# Side-chain replacements in a minibinder for a PucR domain protein

The target was a PucR C-terminal helix-turn-helix domain-containing protein from Brachyspira aalborgi, possibly just one domain of it.

Target sequence: MNLKFSTACGVIVNSLDNIPYSYEHADFLLNYIEFKNKSVYFIEDYILEFLTLSEEANSKMILGNALNIIKRSPLYKETITAMSKNDMNINKACESLQIHRNTMVYRMKKIKKILGLDPINNHKDRIKFYILSIILNKKELK

Starting minibinder, 64 residues: MIFYAVIKFPIELGGKIYYAELDPEVEDREELEEIAKDIKDELEKRGPNAIEWLKERKFEVRER

Computed backbone of the complex, before any changes:
Amino acid sequence: MNLKFSTACGVIVNSLDNIPYSYEHADFLLNYIEFKNKSVYFIEDYILEFLTLSEEANSKMILGNALNIIKRSPLYKETITAMSKNDMNINKACESLQIHRNTMVYRMKKIKKILGLDPINNHKDRIKFYILSIILNKKELK
Amino acid sequence: MIFYAVIKFPIELGGKIYYAELDPEVEDREELEEIAKDIKDELEKRGPNAIEWLKERKFEVRER
Repeated sequence: MNLKFSTACGVIVNSLDNIPYSYEHADFLLNYIEFKNKSVYFIEDYILEFLTLSEEANSKMILGNALNIIKRSPLYKETITAMSKNDMNINKACESLQIHRNTMVYRMKKIKKILGLDPINNHKDRIKFYILSIILNKKELK
Repeated sequence: MIFYAVIKFPIELGGKIYYAELDPEVEDREELEEIAKDIKDELEKRGPNAIEWLKERKFEVRER
């Protein structure tokens, strides 16, 4: 018999009038996260994901040219995802992709040339990388 | 001052997916974790009867 469950927690609010916000947060977590069995998830740990995907049409419009370019090659998506998940730590990203550091450096130079983004050295470009990763890795639910 | 949070529980049992929810009075994240642990322990104790237990306790339960 296979019982699996997880917990999605919205924000703690100080008024009954604000419970709908907490409900929205819990709903977002349910639809966004692939839950690990018996894990607890809090909206405070997913602020960027929530804000990005709650304004998804606007986020995609702002980053639309970058998204169109990235769709041309799985290599760009893979690279952006690995670097974002590892907070720009090249060594950890390389481990996750099983590639050499020199290969990652080459890929990041190519991305800078094509997208104009340098997330290692520019904090605003880093935020764009995180948002791109969130959009590119959103699970498609109908 | 009274604080609240909405907690939702996706549950998979017998190949079906259910969603249970509640909006407890809580003050902090530690208390939310304690509530989740208490529900986890009861669901594990009930096993194949977990969904029945939730319905008997009048949790809002939905099947997807």

The site centred on the target's N-terminal strand and following loop. Binder residues 4 to 13 ran alongside this segment, pairing with it through backbone hydrogen bonds. Their side chains also reached a target helix bearing Y23, D27 and L30, while the binder's first helix lay against target F5, V40 and F42.

All structures and outcomes here were model predictions, and none came from experiment. Each variant was made from the best design so far, called the template, and compared with it. Replacement positions always refer to the binder.

## E to I at positions 27 and 33

Exchanging these two glutamates for isoleucine left the ranking about the same. Loop position 27 only grazed target I12 with either side chain, and helix position 33 rested on target F42 with either. The added hydrophobic surface found no new partner, and the starting design remained the template.

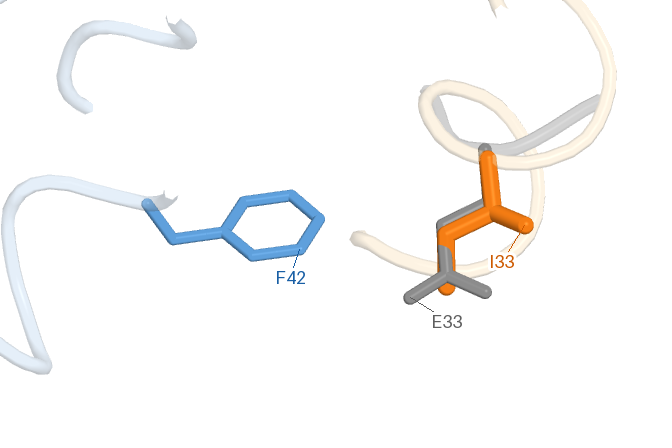
E to I at position 33 beside target F42, with the old side chain gray, the new one orange and target residues blue. Throughout, dashed lines are the polar contacts of just the one model drawn; a bond that most other predictions lack is treated as absent in the text.

## L to Y at position 13

Tyrosine in this first-strand position ranked worse and was dropped. Leucine had packed against target M1 and L3, whereas tyrosine reached only M1. Binder P10 and E12 also lost their backbone hydrogen bonds to target S6 and K4. Despite some new side-chain contacts nearby, the larger ring probably disturbed the strand pairing.

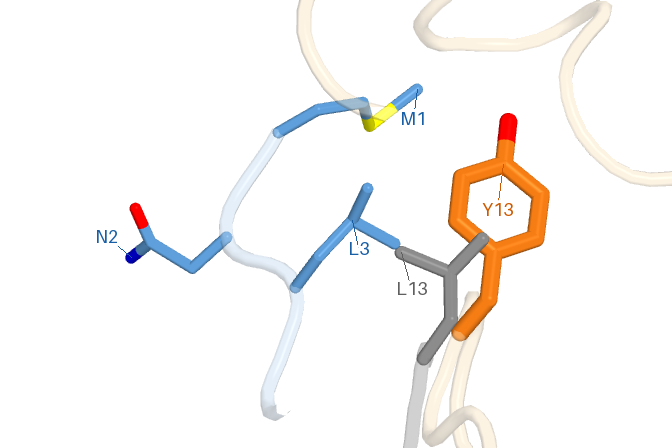
L to Y at position 13, with target M1, N2 and L3.

## M to R at position 1 and E to D at position 12

This pair made no appreciable difference by the score, so the template stood. At the binder's N-terminus, arginine barely reached target N14, on which methionine had packed. In the strand, aspartate kept the negative charge and the backbone hydrogen bond to target K4, and also packed against that lysine. Small gains and losses may have cancelled.

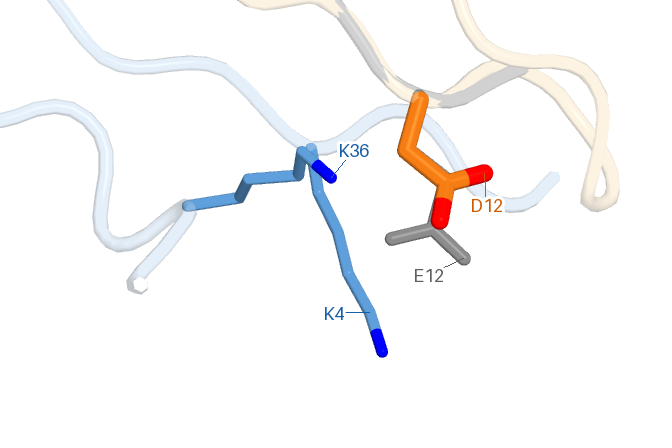
E to D at position 12, with target K4 and K36.

## R to F at position 29

Phenylalanine at this first-helix position was predicted to strengthen binding, and the variant became the template. Arginine had packed on target F42 and formed a salt bridge with target D45. Phenylalanine gave up the bridge but kept the packing, which suggested that an aromatic neighbour suited F42 better than a flexible, charged one. Exposed salt bridges often contribute little, because water competes for both charges.

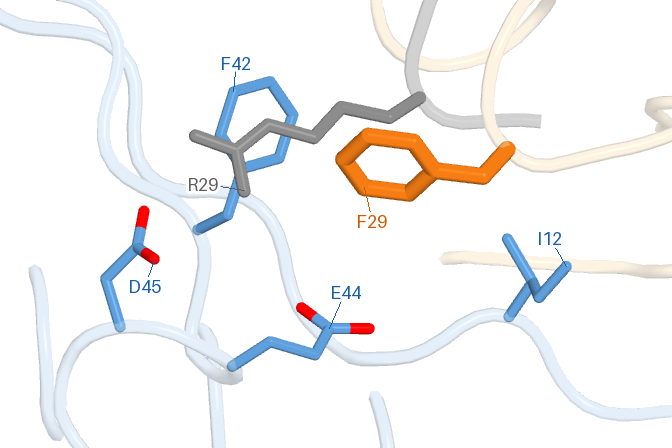
R to F at position 29, with target I12, F42, E44 and D45.

## V to E at position 6 and K to E at position 40

The variant with these two glutamates was inferior by the score and was discarded. Binder E6 retained valine's backbone bonds and its packing on target S22, Y23 and A26. In the helix, E40 lost lysine's contact with target V40 but reached K38 and hydrogen-bonded to T7. Stripping water from a charge at position 6 may have cost more than these bonds returned, though neither replacement was tested alone.

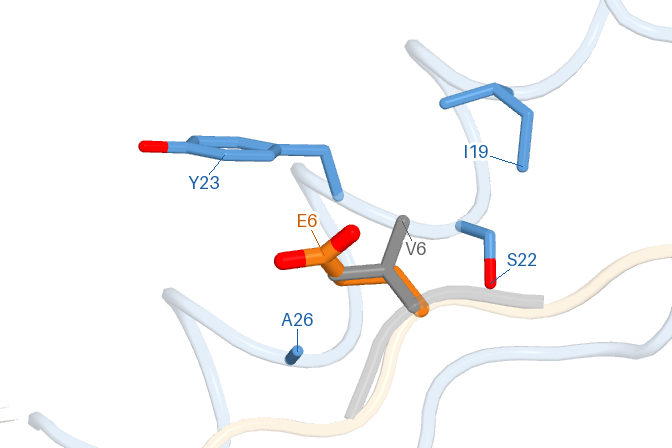
V to E at position 6, with target I19, S22, Y23 and A26.

## Y to E at positions 4 and 19

Replacing both tyrosines was expected to hurt, and the template was kept. Binder Y4 had spread across target N14, S15, L16 and I19; glutamate preserved only the backbone bond to V13. On the second strand, E19 still touched target L30 but brought its negative charge close to target D27. Lost packing and repulsion were both plausible causes.

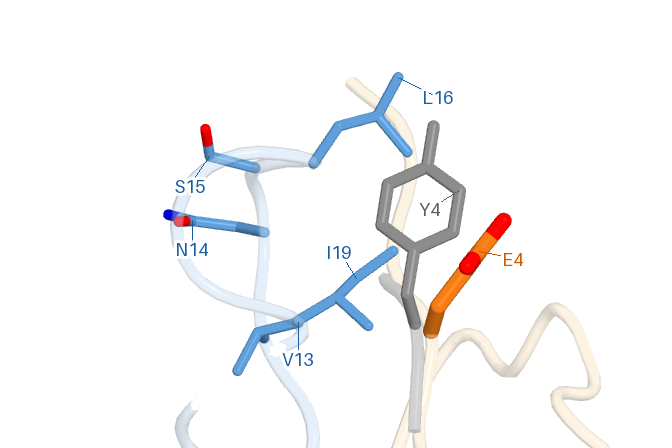
Y to E at position 4, with target V13, N14, S15, L16 and I19.

## Y to Q at position 4 and K to G at position 37

This combination ranked worse and was not carried forward. Glutamine held the backbone bond to target V13 but, of tyrosine's four packing partners, kept only I19. As in the previous variant, binder F3 lost contact with V13, consistent with the Y4 ring supporting this whole loop. Glycine removed only a marginal contact with target V40, although its flexibility could also have destabilized the binder's helix.

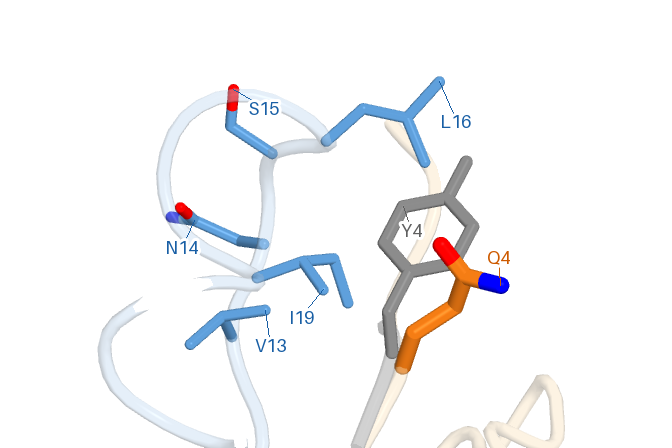
Y to Q at position 4, with target V13, N14, S15, L16 and I19.

## P to R at position 48

With arginine in this loop, predicted binding was essentially unchanged, as was the template. Neither side chain made a lasting contact with the target, which probably explained why so large a chemical change mattered so little.

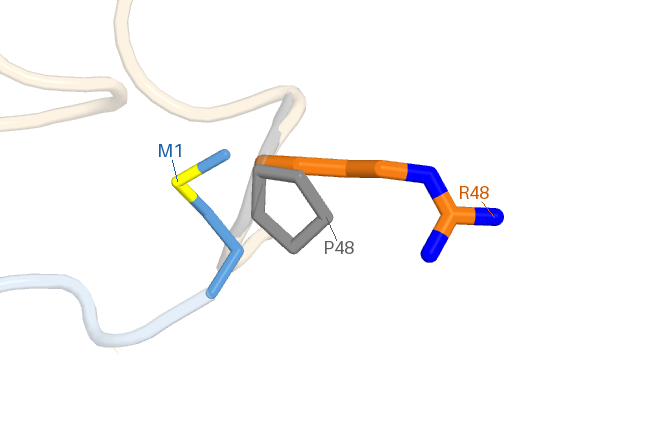
P to R at position 48, with target M1.

## G to L at position 47

Leucine at the neighbouring loop position was predicted to bind far more weakly and was rejected. It packed on target L3, which glycine had only brushed, but binder A50 lost L3 and binder K40 lost target V40. That exchange hardly accounted for so large a drop. Glycine allows backbone angles that strain other residues, and the turn between the binder's helices may have needed them.

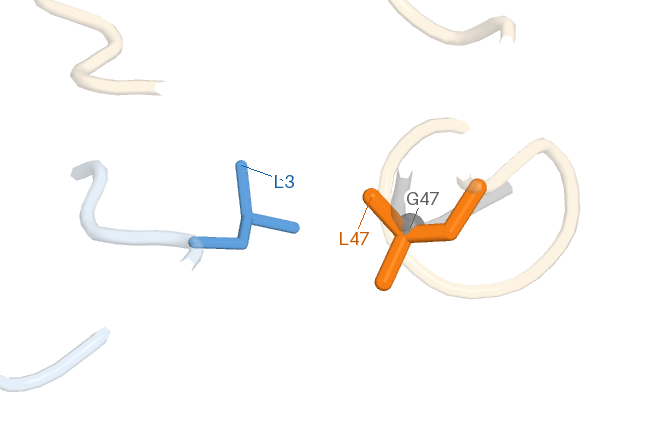
G to L at position 47, with target L3.

## A to S at position 5

Serine in this loop position ranked level with alanine, which stayed in the template. It maintained the packing on target I12 and added hydrogen bonds to target S22 and the backbone of G10. These bonds may simply have repaid the cost of taking the hydroxyl out of water.

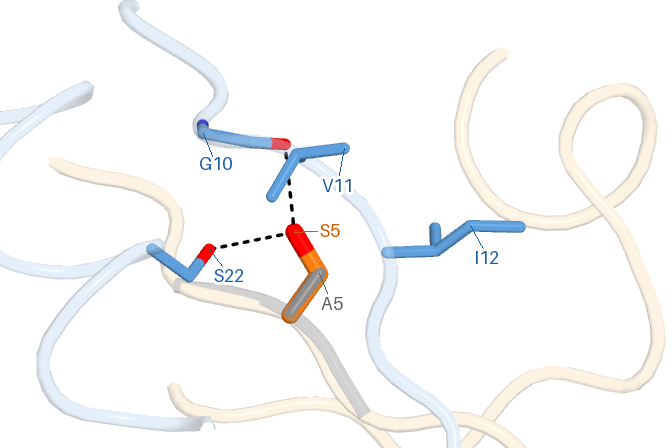
A to S at position 5, with target G10, V11, I12 and S22.

## A to L at position 5 and E to K at position 33

Together these replacements ranked far worse, and the variant was set aside. Leucine added target C9 to alanine's contact with I12, while lysine touched I12 as well as F42. Around them, binder F3 lost target V13, V26 lost I12, and F29 moved from F42 to I12. This rearrangement suggested crowding, plausibly from leucine in a space that had accepted alanine and serine.

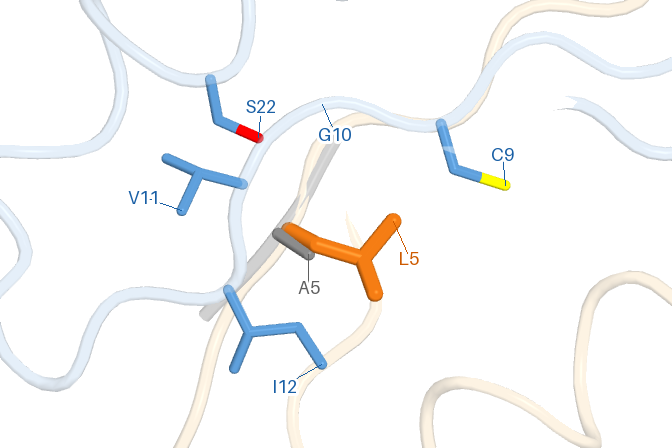
A to L at position 5, with target C9, G10, V11, I12 and S22.

## V to Y at position 6 and L to F at position 13

Introducing these two aromatic rings was predicted to weaken binding, so neither was kept. Binder Y6 preserved the backbone bonds and gained target I19 while losing A26. F13 touched target M1 and L3, just as leucine had. The contacts offered little explanation, although the earlier result with tyrosine at 13 made bulk there a suspect.

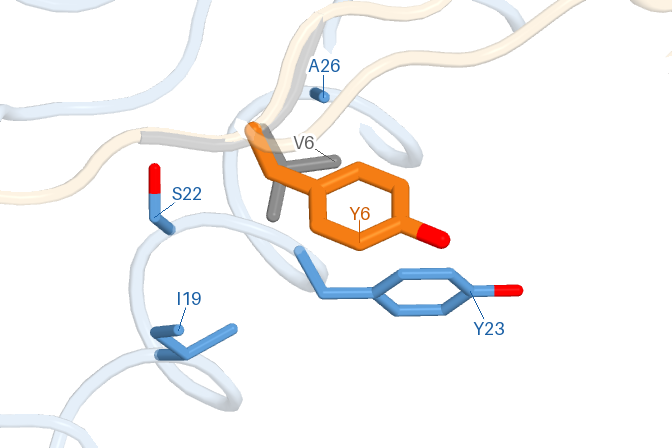
V to Y at position 6, with target I19, S22, Y23 and A26.

## I to A at position 7 and E to D at position 21

Shortening these two strand side chains gave a far inferior variant by the score, and the template stood. Binder I7 had packed on target C9, whereas alanine only skimmed T7, A8 and C9. Aspartate at 21 lost glutamate's contact with target Y23. Both losses could have mattered, and alanine also favors a strand conformation less than branched isoleucine does.

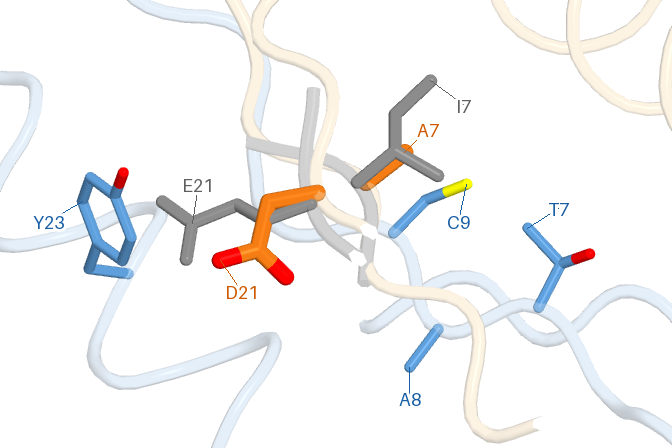
I to A at position 7 and E to D at position 21, with target T7, A8, C9 and Y23.

## E to L at position 12 and L to I at position 32

The doubly replaced design was predicted to bind more weakly and was dropped. Binder L12 reproduced glutamate's contacts with target K4 and F35, but without a charge to complement the lysine. In the helix, I32 kept target I12 and lost F42, and binder F29 lost F42 too. Branching next to the backbone may have upset this hydrophobic cluster, though either replacement could have been responsible.

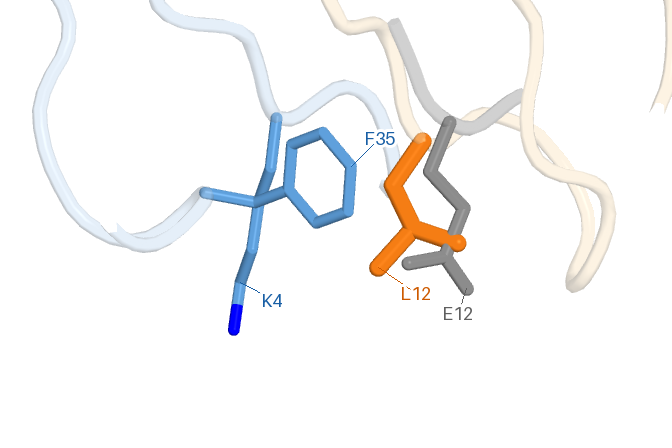
E to L at position 12, with target K4 and F35.

## E to Y at position 12

Tyrosine here was expected to hurt, so glutamate remained. The backbone bond to target K4 and the packing on K4 and F35 persisted, and only binder A50's contact with target L3 disappeared. A preference for negative charge near the target's lysines would fit all three replacements at 12, but the contacts did not establish it.

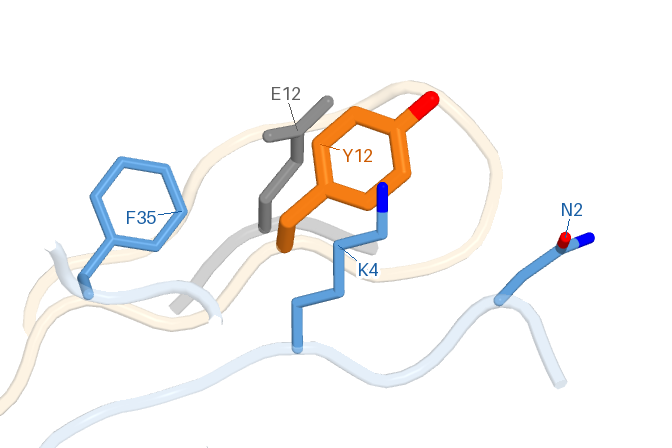
E to Y at position 12, with target N2, K4 and F35.

## V to I at position 6

Isoleucine ranked about equally with valine and was not adopted. It retained the backbone bonds and the packing on target S22, Y23 and A26, and its extra carbon reached I19. A modest branched side chain apparently filled this spot well enough already.

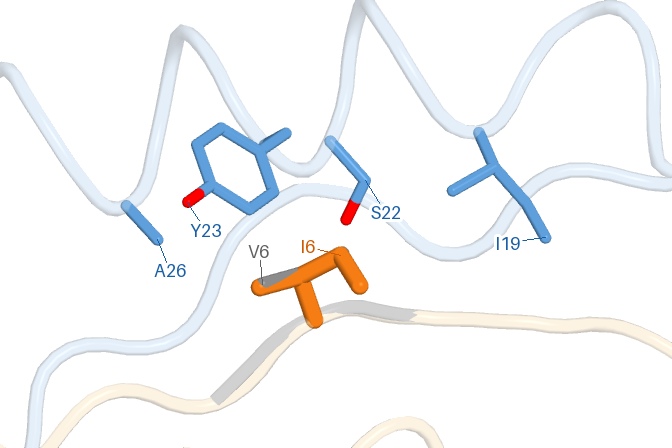
V to I at position 6, with target I19, S22, Y23 and A26.

## P to D at position 10 and E to K at position 33

This variant was superior by the score and became the template. Binder D10 kept proline's backbone bond to target S6 and its contact with L30, trading packing on S6 and F35 for a salt bridge with K36. Binder E12 also bridged to K36, while K33 packed on target F42 as glutamate had. Two acids meeting one lysine offered a plausible explanation, but the credit belonged to the pair of replacements. The result also showed that K33, seen earlier with leucine at 5, could be accommodated.

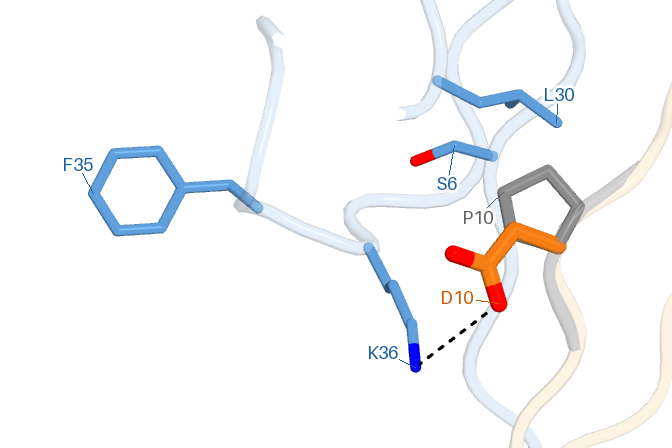
P to D at position 10, with target S6, L30, F35 and K36.

## The resulting design

The best design overall carried P to D at position 10, R to F at position 29 and E to K at position 33. It ranked far better than the start, and its interface was predicted with confidence.

Final sequence: MIFYAVIKFDIELGGKIYYAELDPEVEDFEELKEIAKDIKDELEKRGPNAIEWLKERKFEVRER

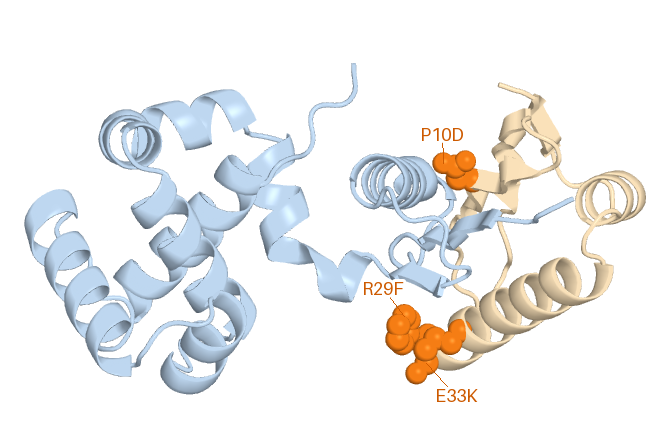
The whole final complex, with the target pale blue, the binder pale orange and side chains that differ from the start as orange spheres.

## What the target wanted from a binder

The predictions favored unbroken backbone pairing from binder positions 4, 6, 8, 10 and 12 to target V13, G10, A8, S6 and K4. Along this edge, the preferred designs had a broad tyrosine at 4, small alanine or serine at 5, valine or isoleucine at 6, isoleucine at 7 and leucine at 13. Acids at 10 and 12 complemented target K36. Binder K8 bridged to target D27 but was never varied.

On the helical side, the predictions favored phenylalanine at 29 and leucine at 32 against target F42, with glycine at 47 in the following turn. Positions 33 and 48 appeared more tolerant.

Single replacements argued against tyrosine at 12 or 13 and especially leucine at 47. Paired replacements cautioned, less conclusively, against losing the ring at 4, enlarging 5, placing charge or a ring at 6, shortening 7 and 21, or putting an acid near target D27. Extra contacts alone were a poor guide: the favored designs matched local size and charge while preserving the strand pairing.